# Fitting an antibody to a DUF1902 protein

The site on this DUF1902 domain-containing protein from Actinomycetes posed a mixed chemical problem. Its strands displayed acidic side chains beside hydrophobic ones, while its loops, rich in glycine and proline, offered little besides backbone and small nonpolar surfaces. All structures and binding outcomes described here were computed, not measured.

Target: MSSPRPRGAPSTLIVEVDYIEPGRWIVAIDAPGGSFSTETNAASKVEAAARAAIAEVLRVVDVELVFVGFDGRPWSPSATD

Starting antibody Fv: VH: QVQLVQSGAEVKKPGSSVKVSCKASGGSISLRIVSWVRQAPGQGLEWMGWIVPLIDSTNYAQKFQGRVIITADESSNTAYMELNSLKSEDTAVYYCAKEVRIRSDDPKKGYDDVLEIWGQGTMVTVSS VL: DIVLTQTPLSLPVSLGDQASISCRSSQSLLLSNGFTPLHWYLQKPGQSPKLLIYKVSNRASGVPDRFSGSGSGTDFTLKISRVEAEDLGVYFCSQLSYNLPGTFGAGTKLELK

Here is the predicted structure of the unmutated complex.
């Protein structure tokens, strides 16, 4: 069960995804007041890693995510894994 | 590097509106927050609101709710702040600011330092 | 809204002095995992503000290591180990929390004695 969205909080967050090397992906969340990041070992795990970091840092689970590569283009795990 | 250039100074009458532009060069405004901050003469900084242009997501400070409209046009790489129903206390310098992520020179790190770029400011004077 | 209270409002110094500026918030800014959206800016006369320190203690790109930030919860400090002429100006702390309006402190003017 997701937490209620705090008053004034954005309903959507941008997640920047950066492939470093096999088994290493950087997942950066752009939040008001600053950004924070986490890592994962596969493209298929990027969304779960982002949501875990958001829940830990912002204490929010009911948020929409827009994934982009470091080049700003839409990103999805099906293109690279 | 990324630069933000704002539109020129304006003199306005009470009750009118102003729209300040903030054009980015050397990088896209589409990702990360573009913030609008103002500073009345001799006073401190006051946060007005922000936009994430890619997703057209906005947030406005309560004080300005109903009077401020923040927009962006990705094709011109420009953000805008419109303030309506101007009063003399709206006389201030208006700034746009954008967070920029700088890439590491080590391709293995992927993450880089944070840089925040501010526009030069736009003086808006409201007087009869 | 979160109120940020800076002290002192004016800080006269000699070049080479150590300077210390305090920022106290009306509510804790500490989130889980230590994330704290408390930032410091310097505004020199006639210029736009410039980010110095973000998230309490991280120096922004290009900021000299004589600037350091510390603190937690509600009490935060900016220190300058050896003041140089280019450090003079007004320092602001700020916060922009995920779920609350952004705010700035009133500023601390660092000026020569």
């Amino acid at each position: 069960m997701s937490s209620p969205r705090p008053r004034g909080a954005p309903s959507t967050l941008i997640v920047e995804v950066d492939y470093i090397e096999p088994g290493r992906w950087i997942v950066a969340i752009d939040a008001p007041g600053g950004s924070f990041s986490t890592e994962t070992n596969a493209a298929s795990k990027v969304e779960a890693a982002a949501r875990a970091a958001i829940a830990e840092v912002l204490r929010v689970v009911d948020v929409e995510l827009v994934f982009v590569g470091f080049d700003g283009r839409p990103w999805s795990p099906s293109a690279t894994d | 590097q990324v630069q933000l250039v704002q539109s020129g100074a304006e003199v306005k009458k009470p009750g009118s509106s102003v729209k300040v532009s903030c054009k980015a060069s050397g990088g896209s405004i589409s990702l990360r927050i573009v913030s609008w901050v103002r500073q009345a003469p001799g006073q401190g900084l006051e946060w007005m609101g922000w936009i994430v242009p890619l997703i057209d997501s906005t947030n406005y400070a309560q004080k300005f709710q109903g009077r401020v409209i923040i927009t962006a046009d990705e094709s011109s790489n420009t953000a805008y702040m419109e303030l309506n129903s101007l009063k003399s206390e709206d006389t201030a310098v208006y700034y746009c600011a954008k967070e920029v992520r700088i890439r590491s020179d080590d391709p293995k790190k992927g993450y880089d330092d944070v840089l925040e770029i501010w526009g030069q400011g736009t003086m808006v004077t409201v007087s009869s | 809204d979160i109120v940020l209270t800076q002290t002192p409002l004016s800080l006269p110094v000699s070049l080479g002095d150590q300077a210390s500026i305090s920022c106290r918030s009306s509510q804790s800014l500490l989130l889980s995992n230590g994330f704290t959206p408390l930032h410091w800016y310097l505004q020199k006369p006639g210029q736009s503000p410039k980010l110095l320190i973000y998230k309490v203690s991280n120096r922004a790109s290009g900021v000299p290591d004589r600037f350091s930030g510390s603190g937690s919860g509600t009490d935060f400090t900016l220190k300058i180990s050896r003041v140089e002429a280019e450090d003079l100006g007004v320092y602001f702390c700020s916060q922009l929390s995920y779920n609350l309006p952004g705010t700035f402190g009133a500023g601390t003017k660092l000026e020569l004695k």

Residues are numbered sequentially along each chain. Each variant was built from and compared with the parent, the best design up to that point.

## Light-chain Phe35Tyr, Leu96Glu and Tyr98Phe

Predicted affinity was much lower, and no reliable pose emerged. Leu96 had packed against target Pro32 and Gly33, an unpromising place for a charge. Tyr98 had hydrogen-bonded to the target's Pro10 backbone, and phenylalanine lacks its hydroxyl. Either mutation could have contributed, as could Phe35Tyr.

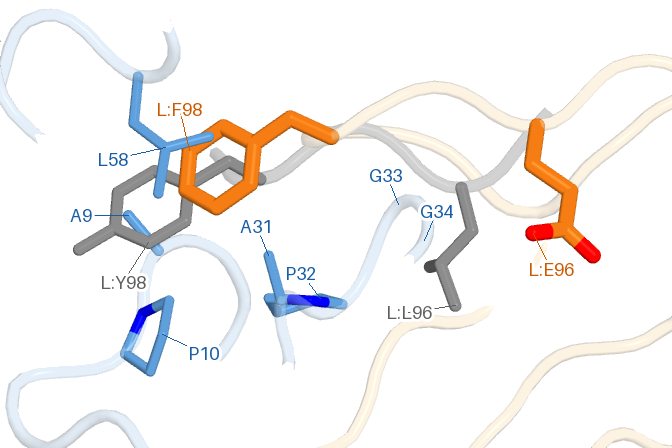
Light-chain Tyr98Phe and Leu96Glu near target Pro10, Pro32 and Gly33, with old side chains gray, new ones orange and target residues blue. Dashes in these pictures mark polar contacts in a single prediction; some don't hold up in repeat predictions, and the text doesn't count them.

## Heavy-chain Lys108Arg; light-chain Ser32Gly and Asn99Lys

This variant had higher predicted affinity and became the parent. Gly32 exchanged serine's hydrogen bond to target Arg59 for a backbone-to-backbone bond with Val57, perhaps through glycine's flexibility. Arg108 lost lysine's salt bridge to target Glu21, and Lys99 only grazed the target. Elsewhere, heavy-chain Arg101 paired with target Glu16, while Tyr111 engaged target Asp18 and Ile26. No single mutation could be credited.

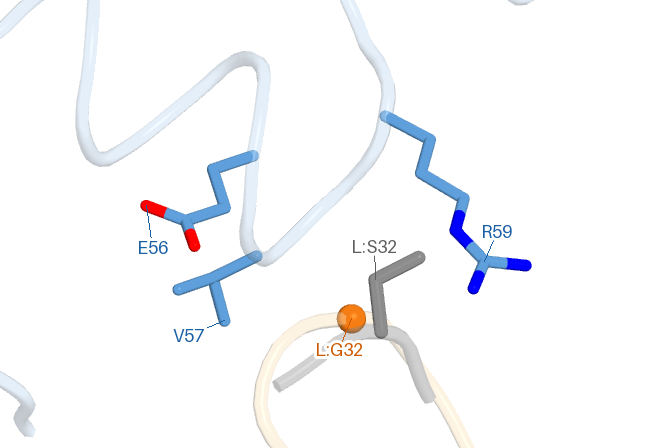
Light-chain Ser32Gly beside target Glu56, Val57 and Arg59.

## Heavy-chain Leu54Ile and Tyr111Lys; light-chain Leu100Ile

Predicted affinity fell sharply. Ile54 still packed on target Ile14, and position 100 stayed peripheral. The likeliest cause was Lys111, which made no lasting contact where tyrosine had hydrogen-bonded to target Asp18 and covered Ile26.

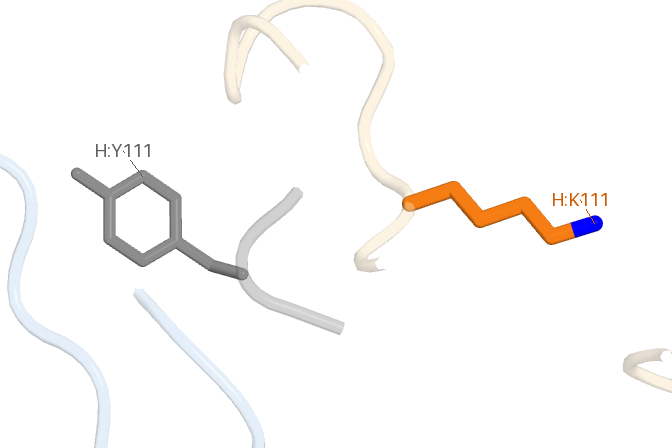
Heavy-chain Tyr111Lys, with the parent laid onto the new pose and no target residue close enough to draw.

## Heavy-chain Ile55Met; light-chain Gly32Arg and Phe35Trp

These mutations gave much lower predicted affinity and an uncertain pose. Ile55 had fitted against target Thr12, Ile14 and Val66. Gly32 and Phe35 had both met target Val57, where larger side chains may have caused crowding.

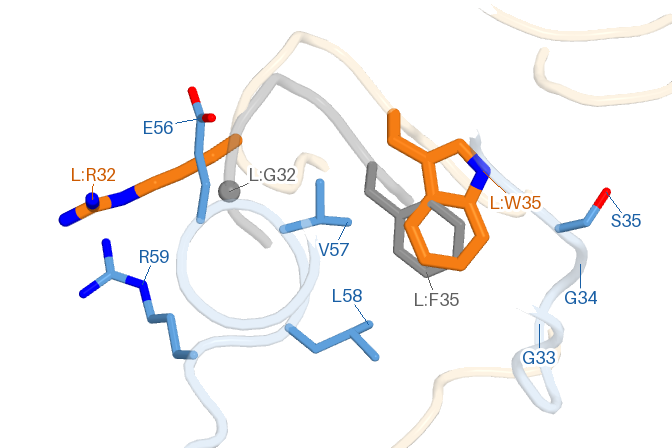
Light-chain Phe35Trp and Gly32Arg near target Gly34, Val57 and Arg59.

## Heavy-chain Glu99His and Tyr111Leu; light-chain Leu100Ile

The variant was far lower in predicted affinity and could not be placed confidently. Glu99 and Leu100 had only brushed the target. Leucine could not supply Tyr111's hydrogen bond to target Asp18, again suggesting a role for that tyrosine, although Leu100Ile accompanied both of its replacements.

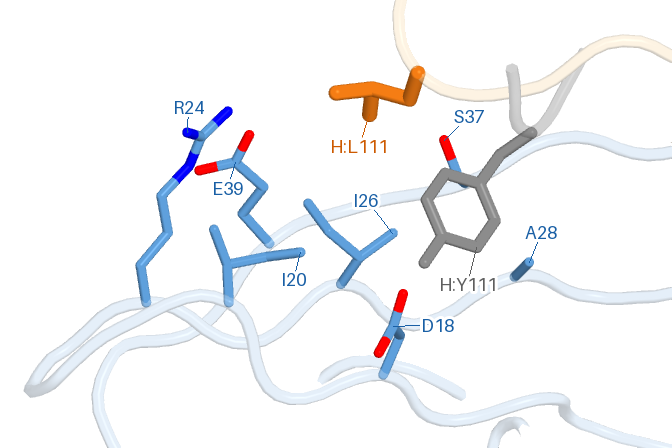
Heavy-chain Tyr111Leu, laid onto the parent's pose, near target Asp18 and Ile26.

## Light-chain Tyr98Val

This mutation alone made predicted affinity much lower, leaving no dependable pose. In this parent, Tyr98 had packed on target Pro6 and Ala9. Short, branched valine probably could not replace the ring's reach and flat surface.

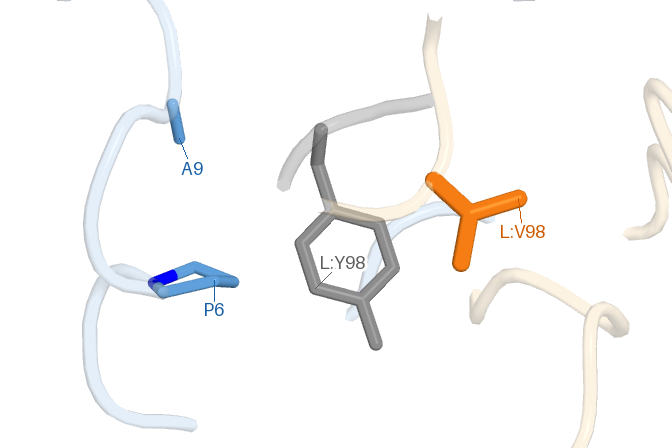
Light-chain Tyr98Val, laid onto the parent's pose, near target Pro6 and Ala9.

## Heavy-chain Leu31Gln; light-chain Ser97Tyr and Tyr98His

Predicted affinity was lower. Polar Gln31 abandoned leucine's packing on target Ile14 and Val68, and His98 lost tyrosine's packing on target Pro6 and Ala9. Tyr97 added bulk but remained marginal. Reduced nonpolar contact was a plausible cause.

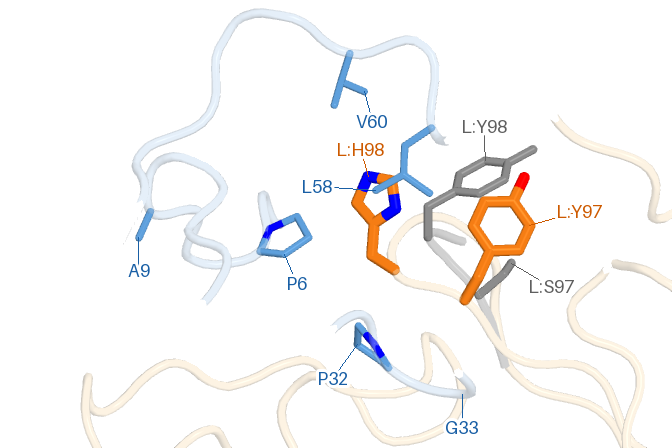
Light-chain Tyr98His and Ser97Tyr near target Pro6, Ala9, Pro32 and Leu58.

## Heavy-chain Asn59Arg, Arg101Lys and Pro107Ser

Together these lowered predicted affinity. Arg59 gained packing along target Gly8 to Pro10 and a hydrogen bond to the Ala9 backbone, while position 107 stayed peripheral. Lys101 paired with target Asp30 in place of Glu16. Losing arginine's broad charged group may have outweighed the gains.

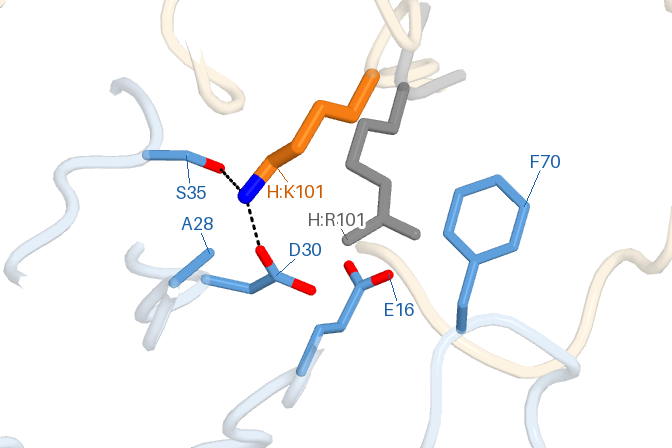
Heavy-chain Arg101Lys near target Glu16, Asp30 and Phe70.

## Light-chain Pro37Thr

Predicted affinity rose, and Thr37 was carried forward. Like proline, it packed on target Gly33, so its own contacts did not explain the gain. Heavy-chain Glu99 now hydrogen-bonded to that glycine's backbone, while light-chain Leu96 lost its bond there. Removing the rigid proline may have let the interface resettle.

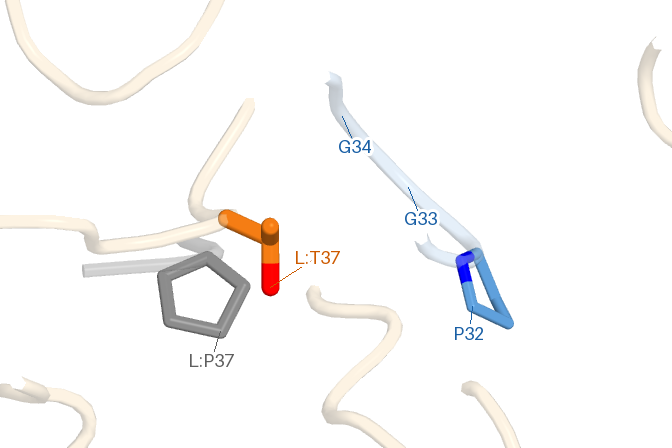
Light-chain Pro37Thr beside target Pro32, Gly33 and Gly34.

## Heavy-chain Arg108Gln

Predicted affinity was essentially unchanged, so the parent stayed. Arginine had only skimmed target Arg24, and glutamine found no stable partner, suggesting that charge mattered little here.

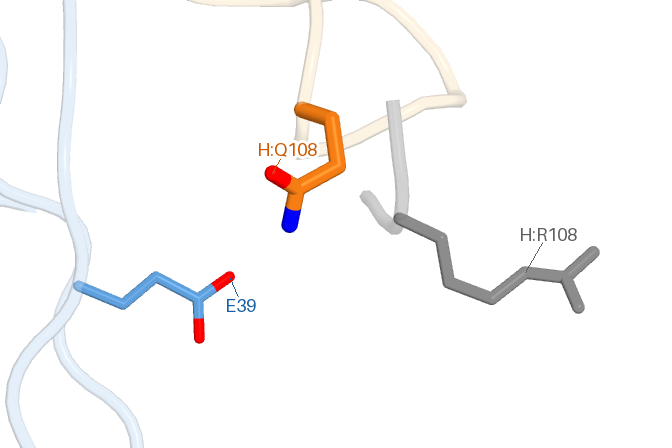
Heavy-chain Arg108Gln near target Glu39, with the parent laid onto the new pose.

## Heavy-chain Leu54Ser, Ile55Phe and Asp113Asn

A large drop in predicted affinity followed, without a trustworthy pose. Leu54 and Ile55 had covered target Ile14, and shrinking one while enlarging the other may have spoiled the fit. Asp113's hydrogen bond to the target's Ser35 backbone may also have suffered.

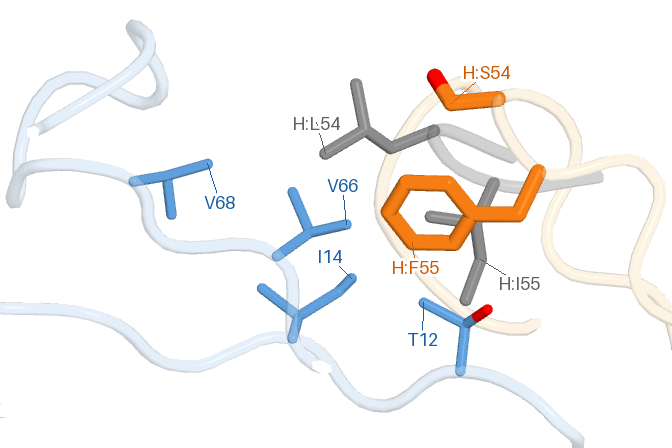
Heavy-chain Ile55Phe and Leu54Ser near target Thr12, Ile14 and Val66.

## Heavy-chain Arg103Tyr

Predicted affinity held about level, and arginine was retained. Tyrosine gave up the salt bridge to target Asp18 but kept the packing on Phe70. New hydrogen bonds from heavy-chain Asp112 to target Ser37 may have compensated.

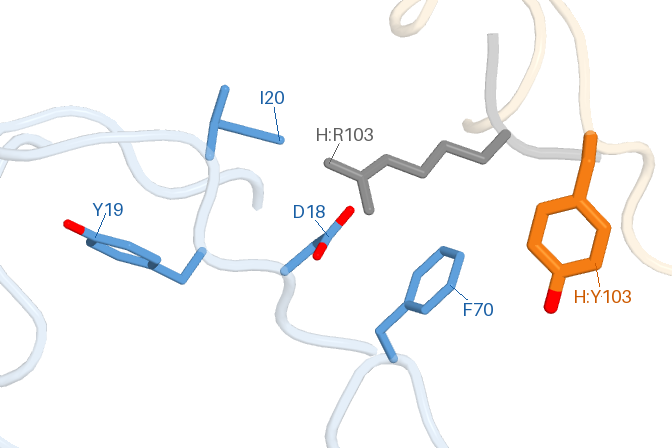
Heavy-chain Arg103Tyr near target Asp18 and Phe70.

## Heavy-chain Asn59Gln; light-chain Phe35Tyr and Thr37Met

Predicted affinity was higher, making this the new parent. Glutamine, longer than asparagine, reached the target's Gly8 backbone with a hydrogen bond. Met37 extended its packing from target Gly33 to Gly34, while Tyr35 packed less widely than phenylalanine but kept target Phe36 and Val57. Individual contributions remained unresolved, though Phe35Tyr was evidently tolerated in this setting.

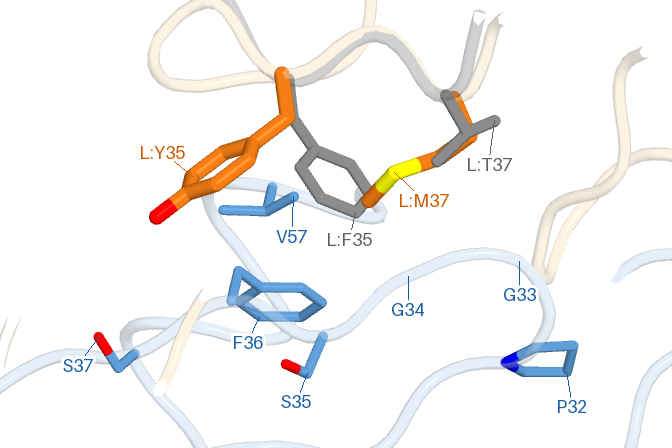
Light-chain Phe35Tyr and Thr37Met near target Gly33, Gly34, Phe36 and Val57.

## Heavy-chain Leu31Val and Arg32Pro; light-chain Tyr35Gln

This combination had far lower predicted affinity and no convincing pose. Proline could not preserve Arg32's salt bridge to target Asp30. Valine shortened the side chain facing target Ile14 and Val68, and glutamine removed the ring against Phe36 and Val57. Each loss could have mattered.

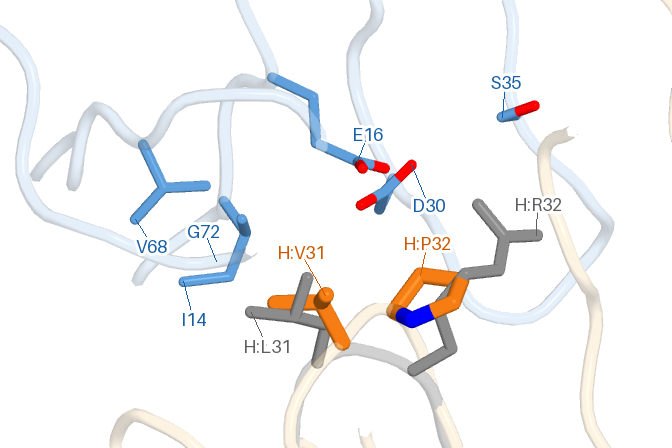
Heavy-chain Leu31Val and Arg32Pro near target Ile14, Asp30 and Val68.

## Heavy-chain Arg32Ile, Ser57Leu and Arg103Phe

Predicted affinity dropped steeply, and the pose was unresolved. The mutations removed the arginines paired with target Asp30 and Asp18, and enlarged a serine at the edge of target Pro10. Since position 103 had tolerated tyrosine, suspicion fell more on Arg32Ile.

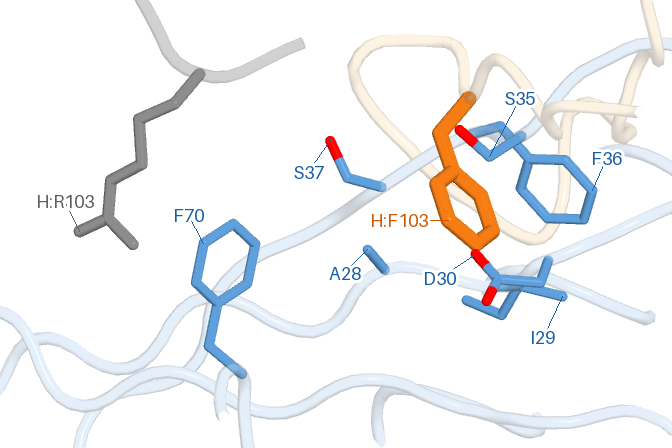
Heavy-chain Arg103Phe, laid onto the parent's pose, near target Asp30 and Phe70.

## Light-chain Tyr98Gln

The single mutation left predicted affinity much lower. Tyr98 had nestled among target residues including Pro6, Pro10, Leu13, Pro32, Leu58 and Val60, hydrogen-bonding to the Pro10 backbone. Glutamine lost that bond and made only glancing contact, suggesting that a polar tip could not substitute for the ring.

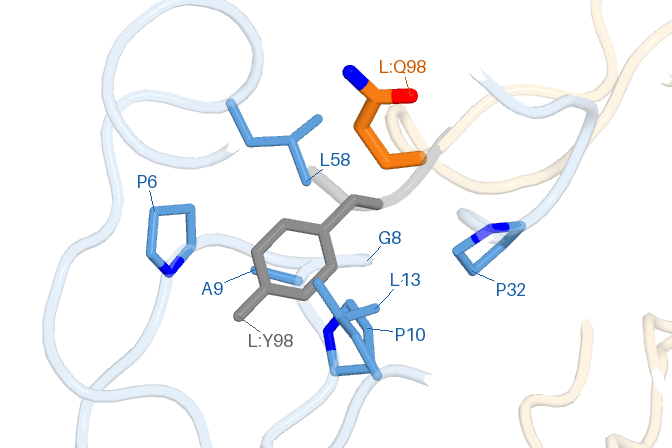
Light-chain Tyr98Gln near target Pro10, Leu13, Pro32 and Leu58.

## The resulting design

The best design carried heavy-chain Asn59Gln and Lys108Arg with light-chain Ser32Gly, Phe35Tyr, Pro37Met and Asn99Lys. Its predicted affinity was much higher than the starting antibody's, and its interface was modelled confidently.

Final antibody Fv: VH: QVQLVQSGAEVKKPGSSVKVSCKASGGSISLRIVSWVRQAPGQGLEWMGWIVPLIDSTQYAQKFQGRVIITADESSNTAYMELNSLKSEDTAVYYCAKEVRIRSDDPRKGYDDVLEIWGQGTMVTVSS VL: DIVLTQTPLSLPVSLGDQASISCRSSQSLLLGNGYTMLHWYLQKPGQSPKLLIYKVSNRASGVPDRFSGSGSGTDFTLKISRVEAEDLGVYFCSQLSYKLPGTFGAGTKLELK

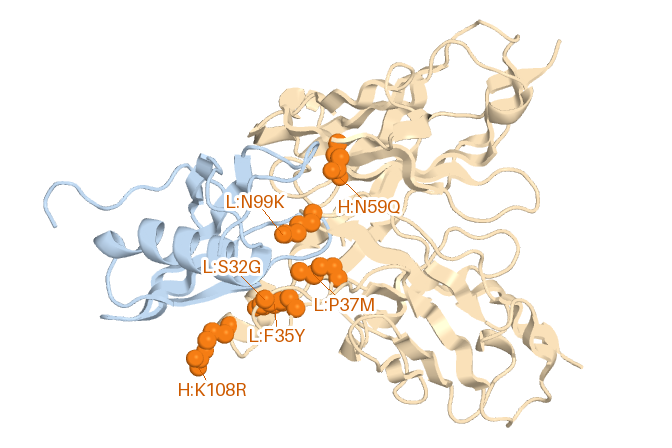
The final complex, with the target pale blue, the antibody pale orange and side chains differing from the start as orange spheres.

## What this target wants

The predictions most clearly favored tyrosine at light-chain 98, where valine and glutamine were each very costly. Evidence from combined mutations supported aliphatic heavy-chain Leu31, Leu54 and Ile55 over target Ile14, heavy-chain Arg32 and Arg101 facing target Asp30 and Glu16, and heavy-chain Tyr111 spanning target Asp18 and Ile26.

On the light chain, they favored glycine at 32, phenylalanine or tyrosine at 35, and threonine or methionine over proline at 37. Heavy-chain Gln59 supplied a hydrogen bond to target backbone, while heavy-chain 103 and 108 each tolerated a neutral replacement.

The predictions argued against polar substitutions on the hydrophobic patch, removing the arginines facing target Asp30, and crowding target Val57, though these mutations were never isolated.